The sulfur carrier subunit of molybdopterin synthase from Alphaproteobacteria presents a binder with a mixed chemical problem. Greasy leucine and isoleucine side chains lie among acidic groups, hydroxyls and exposed backbone. A partner has to cover the nonpolar surface while making up for the hydrogen bonds that polar groups lose when water is pushed aside.

The target sequence: MAKVKVTLTTGTALQFTDGATEVHVEARNADQMVKALEARFPGLGTAIEQTMSIAIDGVILPDAFLEKVDEDSEISILPKIGGGKKISNSKTY

The starting design, a 63-residue minibinder that meets the target with two helices: SLERRKRLAKRFRAQLLRFYKAQFRDVFGLDPDPPGTRKEIDQLVHDIFVDILRNRGLGMLLQ

A model of the two together, with the target as the first chain:
């Protein structure tokens, strides 16, 4: 297990982590990371699977399940358009 | 080290642009290049890129 640092957009942090835009969890891969995020912040792991995507070291990975992560990984959670909410200004699904 | 971080940041921005352009096409069924759509995509990519870099403590790379 490695202690990985996960960076969120400010909007995601306001919704799921009480405003914390960097959070730390123990994981060896992206699947473990998502499960650990869900355990710590109810709803976040589900949102990642349904309405967001994961970027690791500057690469956006729609199916990152077995992708390895460690303490040096640059990990970000990115919202999707059409996954539940529009990011631009006018329409909501 | 700094140059490597700049290269990674440029790659990340290019990935964001590609990612959100594909999603506009999927959601709206439109070519992402109509004038209003392109401006929305560019603004979204800019906002997310800036937000993530700042939240990582890498705001110095925004110049």
């Amino acid at each position: 297990m490695a202690k990985v640092k996960v960076t969120l957009t400010t909007g995601t942090a306001l919704q799921f982590t009480d405003g914390a835009t960097e959070v730390h969890v123990e994981a060896r891969n992206a699947d473990q990371m998502v499960k650990a995020l869900e355990a710590r912040f109810p709803g976040l792991g589900t949102a990642i699977e349904q309405t967001m995507s994961i970027a690791i070291d500057g690469v956006i990975l729609p199916d990152a399940f077995l992708e390895k992560v460690d303490e040096d990984s640059e990990i970000s959670i990115l919202p999707k358009i059409g996954g539940g909410k529009k990011i631009s200004n006018s329409k909501t699904y | 080290s700094l140059e490597r971080r700049k290269r990674l940041a440029k790659r990340f921005r290019a990935q964001l642009l590609r990612f959100y352009k594909a999603q506009f096409r999927d959601v709206f069924g439109l070519d992402p290049d109509p004038p209003g759509t392109r401006k929305e995509i560019d603004q979204l990519v800019h906002d997310i890129f800036v937000d993530i870099l700042r939240n990582r403590g890498l705001g110095m790379l925004l110049q």

Every structure here is predicted and every verdict on binding is computed from those models, with nothing measured. Each design makes one replacement in the current lead, the best binder so far, and is compared with it.

## Design 1: Q15->W

Problem: What happens when glutamine 15, in the binder's first helix, becomes tryptophan?

Solution: The calculation disfavors it. Q15 rests against target V59 and I60 and hydrogen-bonds to the I60 backbone. Tryptophan keeps only the packing with I60, suggesting that its large ring cannot make up for the lost bond. The start remains the current lead.

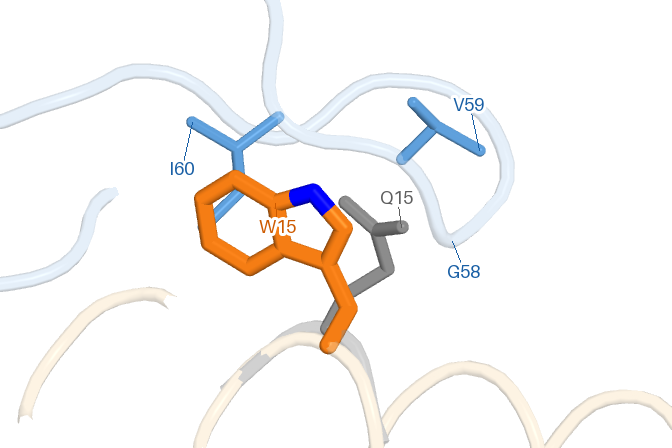
Binder Q15->W, with the old side chain in gray, the new one in orange, and target G58, V59 and I60 in blue. Dashes in these pictures mark polar contacts in a single prediction; a bond that most other predictions lack is treated as absent in the text.

## Design 2: L8->N

Problem: How does asparagine compare with leucine at position 8 of the first helix?

Solution: It is favored, and this design becomes the current lead. Leucine only grazes the target's acidic D57 and E74, whereas asparagine lies against both and hydrogen-bonds to E74. Binder R4 also gains a salt bridge to target D57 and a bond to the D72 backbone, while binder R11 reaches target G58. A small polar amide probably suits these carboxylates better than a hydrocarbon does.

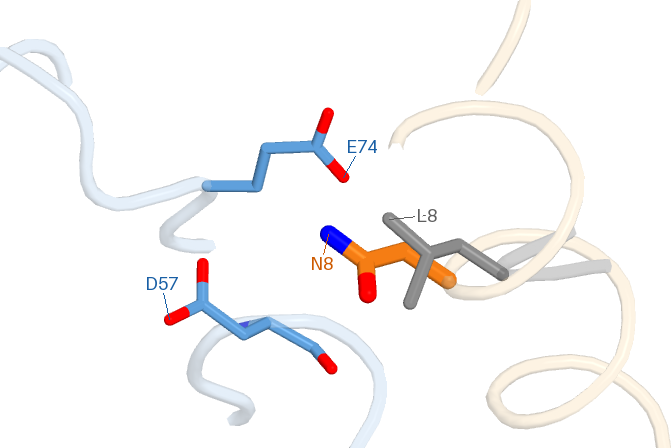
Binder L8->N beside target D57 and E74.

## Design 3: F12->Y

Problem: Does adding a hydroxyl to the first helix through F12->Y matter?

Solution: Yes, tyrosine is disfavored, so F12 stays. Both rings sit against target A55, G58 and L78, and the backbone hydrogen bond to G58 persists. Burying a hydroxyl may carry a cost, but the contacts do not explain the difference.

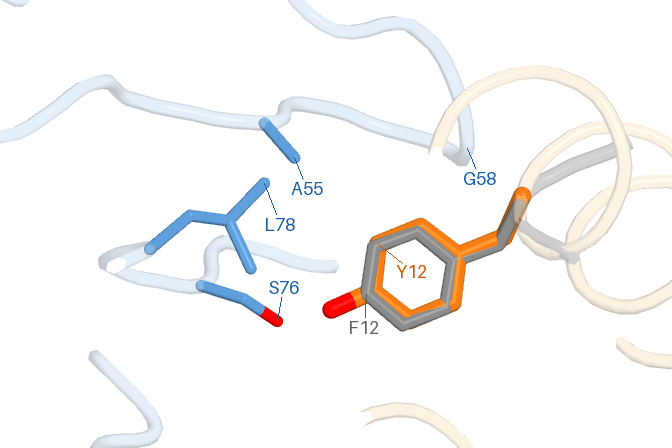
Binder F12->Y among target A55, G58, S76 and L78.

## Design 4: R56->K

Problem: Can lysine stand in for arginine 56 in the binder's second helix?

Solution: The calculation rates them about equally, and R56 is retained. Lysine gives up packing with target E74 but still touches T7 and hydrogen-bonds to S76. Binder I52 also loses contact with target L8. Either flexible, positive side chain appears able to serve here.

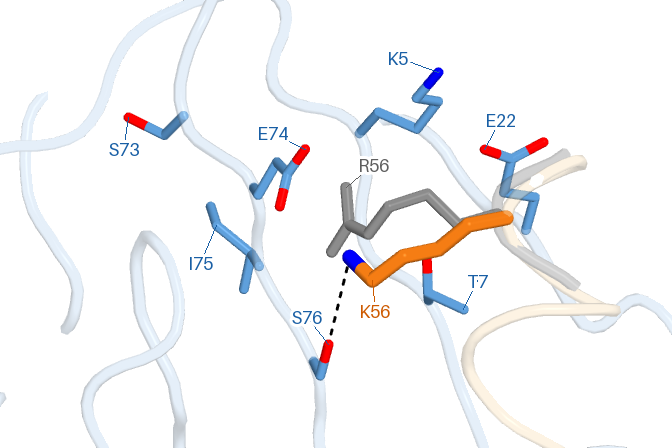
Binder R56->K near target T7, E74 and S76.

## Design 5: Q15->S

Problem: What follows from shortening the first helix's Q15 to serine?

Solution: Little changes, and the current lead stands. Serine loses contact with target V59 but still touches I60, and it bonds to the backbone of G58 instead of I60. Set beside the tryptophan result, this suggests that reaching the target backbone with a hydrogen bond matters more than bulk.

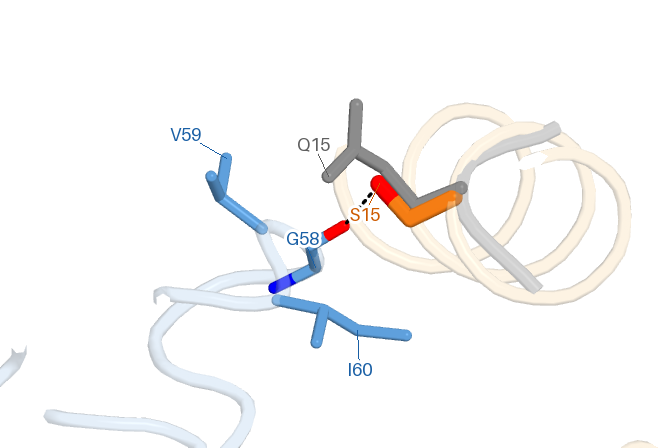
Binder Q15->S alongside target G58, V59 and I60.

## Design 6: R5->H

Problem: How does R5->H, early in the first helix, fare?

Solution: It is neither favored nor disfavored, so R5 remains. Arginine's salt bridge to target E74 gives way to a hydrogen bond and packing with the same residue. Histidine is usually uncharged at neutral pH, so a full charge seems unnecessary here.

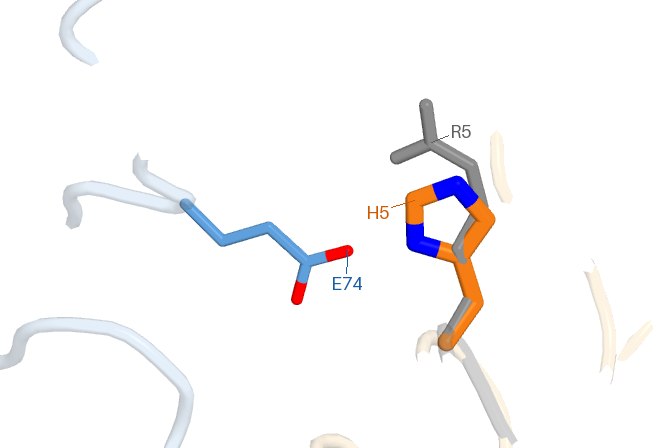
Binder R5->H opposite target E74.

## Design 7: R5->K

Problem: What about lysine in place of the same arginine?

Solution: The result is essentially a tie, and the replacement is not kept. Lysine's amine forms a salt bridge with target E74 just as arginine's guanidinium does, which plausibly makes them interchangeable.

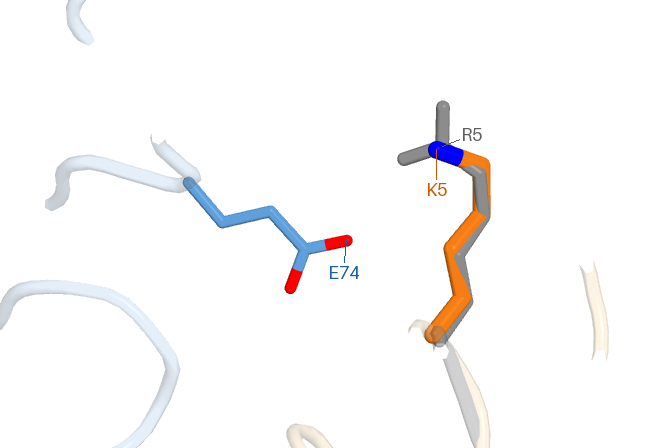
Binder R5->K with target E74.

## Design 8: R56->Y

Problem: What does an aromatic ring do in the second helix, with R56->Y?

Solution: The calculation strongly disfavors it, and arginine stays. Tyrosine keeps contact with target E74 but abandons T7 and the S76 hydrogen bond, instead touching K5 and bonding to the I75 backbone. Although new contacts appear elsewhere, binder N8 loses its packing with target E74, and binder R11 and F12 lose interactions with target G58. The rigid ring seems to disturb how both helices sit.

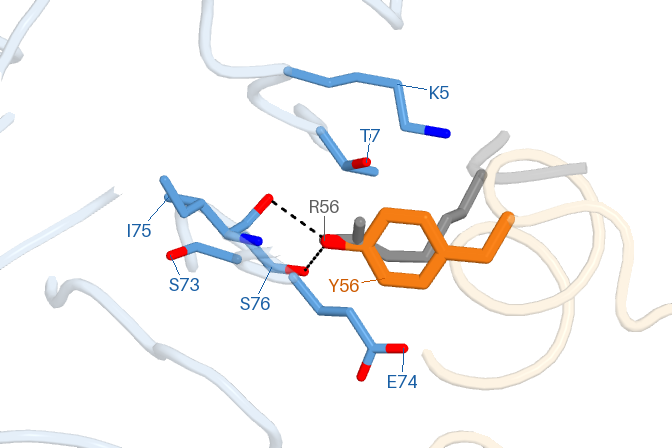
Binder R56->Y among target K5, T7, E74, I75 and S76.

## Design 9: N8->H

Problem: How does histidine compare with the asparagine now at binder position 8?

Solution: Histidine is disfavored, leaving N8 in place. It preserves the contacts with target D57 and E74, hydrogen bond included. However, binder R4 loses its links to target D57 and D72, and binder I52 parts from target L8. The larger ring may satisfy its own partners while hindering R4, one helical turn away.

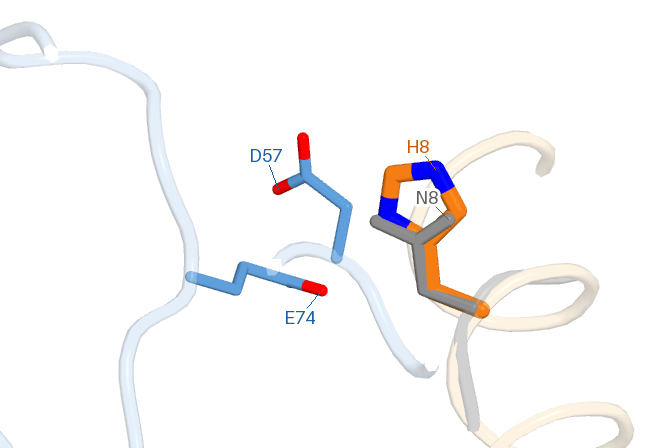
Binder N8->H next to target D57 and E74.

## Design 10: E40->D

Problem: Does shortening an acid in the second helix, E40->D, make a difference?

Solution: Hardly any, and E40 is retained. Glutamate only brushes target I87, and aspartate makes no lasting contact, so there is probably little at stake in this exchange.

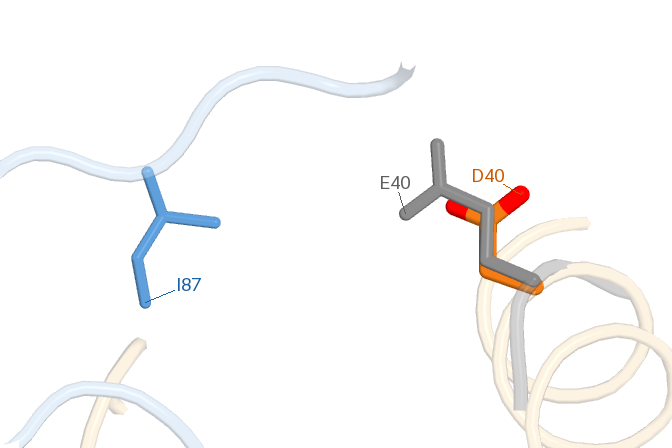
Binder E40->D with target I87.

## Design 11: F19->L

Problem: What happens when the first helix trades a ring for a branched chain, F19->L?

Solution: Leucine is favored by the calculation and joins N8 in the current lead. Phenylalanine lies against target S53 and I60, while leucine meets I60 and L78. A better fit between these nonpolar side chains may account for the gain, which comes even though binder R11 loses its packing with target G58.

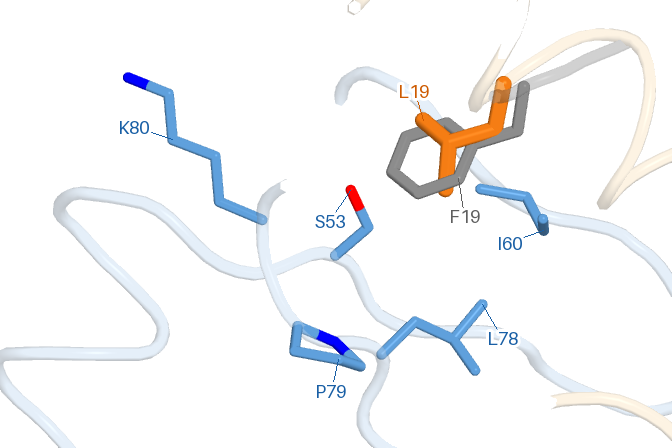
Binder F19->L near target S53, I60 and L78.

## Design 12: R56->K with L19

Problem: With L19 now in the binder, how does R56->K fare?

Solution: It comes out about level, so arginine remains. Lysine gives up the packing and salt bridge that R56 makes with target E74 in this lead, picks up T7 and keeps the S76 hydrogen bond. Arginine and lysine share that bond and tyrosine lacks it, making it a likely key to this position.

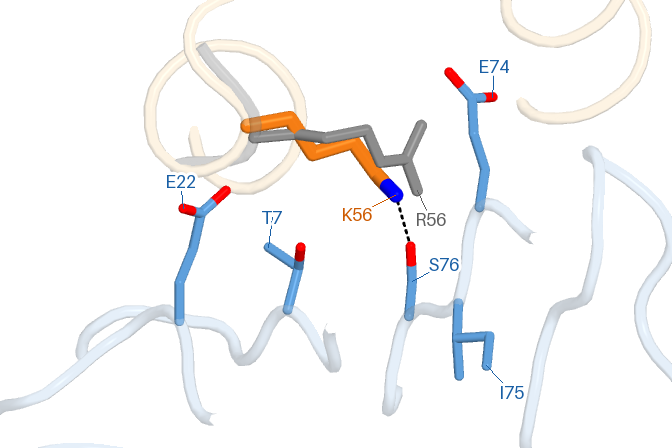
Binder R56->K beside target T7, E74 and S76.

## Design 13: F12->M

Problem: Can flexible methionine take over from F12 in the first helix?

Solution: This replacement is disfavored and dropped. Methionine reaches the same target residues, A55, G58 and L78, but the surroundings shift. Binder L19 leaves target L78, binder N8 and R56 stop packing against target E74, and binder R5 approaches the like-charged target K5. Despite some added packing elsewhere, methionine may hold the interface in place less well than a plain, rigid ring.

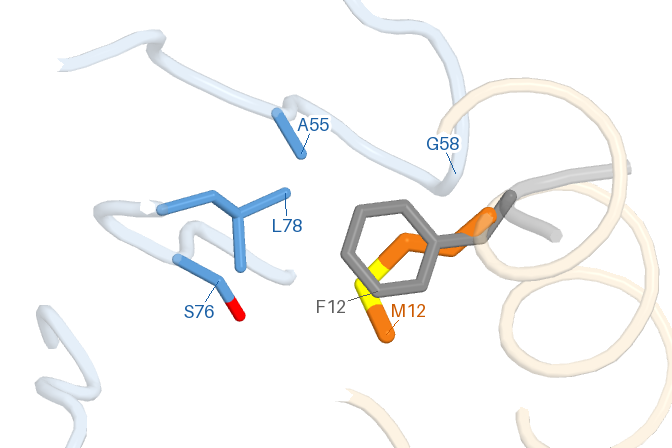
Binder F12->M among target A55, G58, S76 and L78.

## Design 14: Q15->S with L19

Problem: What does Q15->S do now that leucine sits one turn along the binder helix?

Solution: The calculation has no real preference, and Q15 stays. Serine again touches target I60 and bonds to the G58 backbone, apparently an adequate substitute for glutamine's bond. Binder F12 loses its backbone bond to target G58 while binder R11 regains contact there.

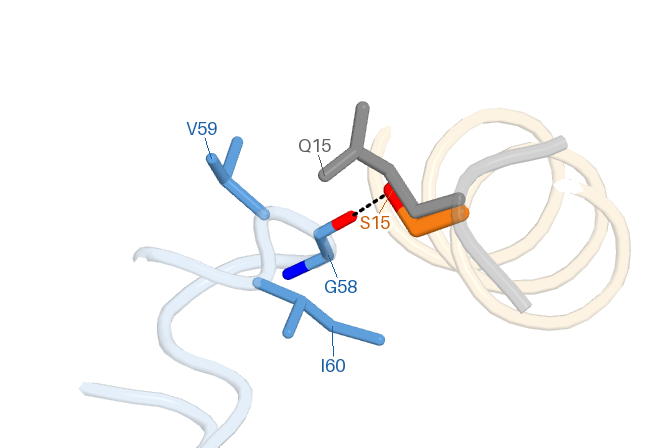
Binder Q15->S near target G58, V59 and I60.

## Design 15: L16->F

Problem: How does a larger nonpolar side chain, L16->F, fare in the first helix?

Solution: It is heavily disfavored, and L16 is kept. Leucine touches target L78, and phenylalanine adds I60. Yet binder L19 loses target L78, binder Y20 loses its bond to the target P79 backbone, and binder I52 loses target T7. The ring probably crowds its neighbors, at a cost that new contacts here and elsewhere do not repay.

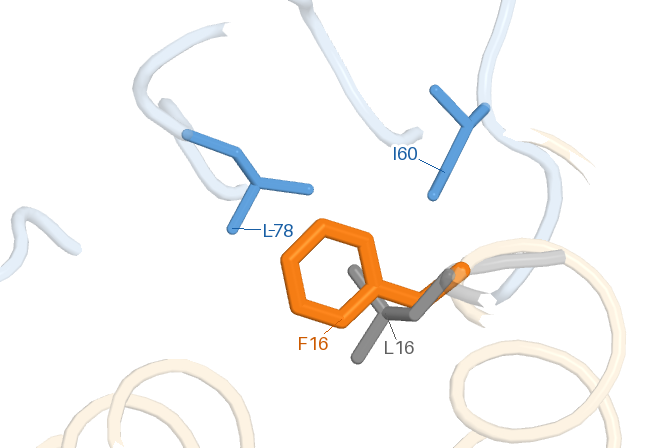
Binder L16->F beside target I60 and L78.

## Design 16: R5->H with L19

Problem: Does R5->H matter in the binder that carries L19?

Solution: The outcome is much the same with either residue, so the current lead holds. Here arginine simply rests against target E74, while histidine hydrogen-bonds to it. This position appears to accept several ways of meeting the acid.

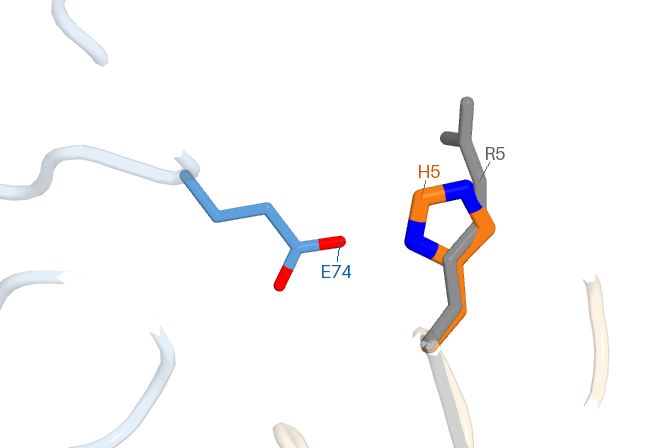
Binder R5->H next to target E74.

## Design 17: F28->P

Problem: What is the effect of F28->P, late in the first helix?

Solution: The calculation is indifferent, and proline is not adopted. Phenylalanine only skims target I81, and proline has no stable contact. The ring seems to contribute little, and proline's tendency to break helices may matter less so far along this one.

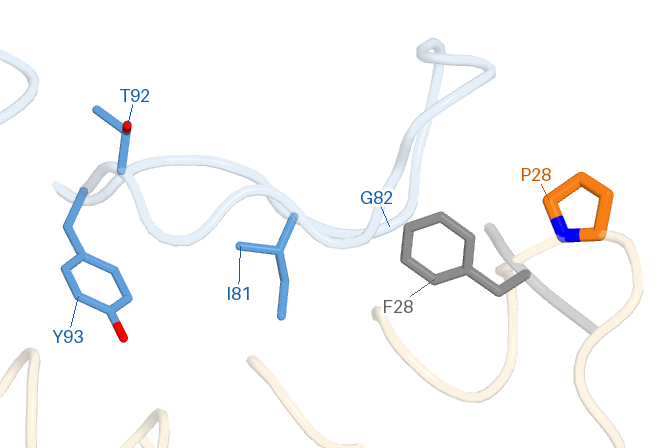
Binder F28->P with target I81, G82, T92 and Y93.

## Design 18: F28->L

Problem: And how does leucine compare with the binder's F28?

Solution: The calculation favors leucine, which is carried forward. It settles against target I81, where phenylalanine makes only glancing contact. Since removing the ring with proline changes little, the benefit probably comes from this added nonpolar packing.

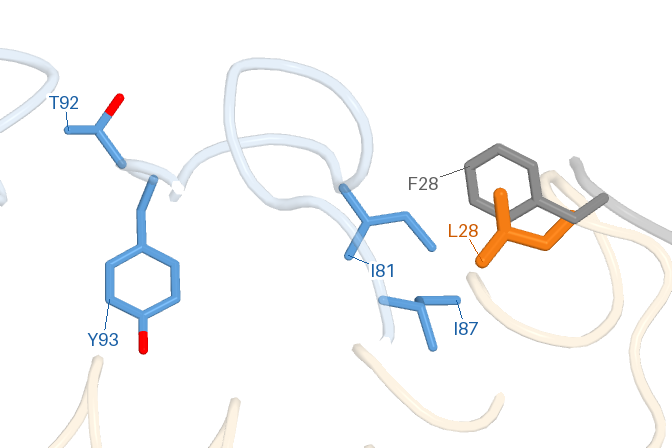
Binder F28->L near target I81, I87, T92 and Y93.

## What this target wants

The best design overall combines L8->N, F19->L and F28->L. It is strongly favored over the start, and its interface is predicted with confidence.

Its sequence: SLERRKRNAKRFRAQLLRLYKAQFRDVLGLDPDPPGTRKEIDQLVHDIFVDILRNRGLGMLLQ

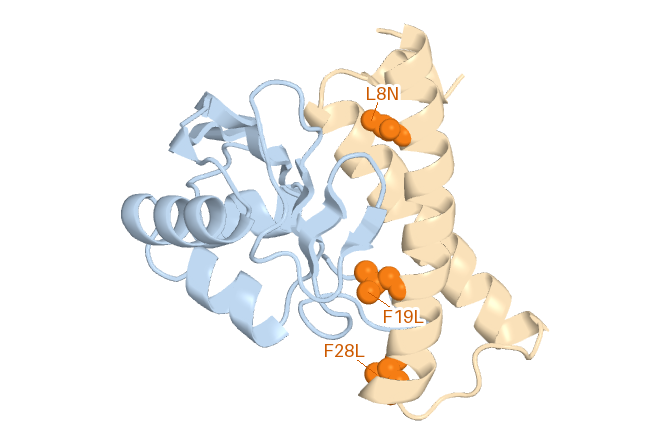
The whole final complex, with the target in pale blue, the binder in pale orange, and the side chains that differ from the start as orange spheres.

The predictions favor a carefully sized nonpolar center: phenylalanine at binder position 12 and leucines at 16 and 19, all gathered on target L78, with another leucine at 28 against target I81. Around it they favor polar partners. These are asparagine at binder position 8 facing target D57 and E74, glutamine or serine at 15 bonding to the target backbone, and arginine or lysine at 56 reaching target S76. Binder position 5 accepts arginine, lysine or histidine, and position 40 accepts either acid.

In the final model, binder Y20 and Q23 also bond to the backbone of target P79 and I81, and binder D51 and N55 bond to target T10, with binder I52 packed nearby. These positions are never varied, so their preferences remain untested.

The predictions argue against tyrosine or methionine at binder position 12, tryptophan at 15, leucine or histidine at 8, and especially phenylalanine at 16 or tyrosine at 56. The side chains expected to serve best fit their own patch of the target without displacing their neighbors.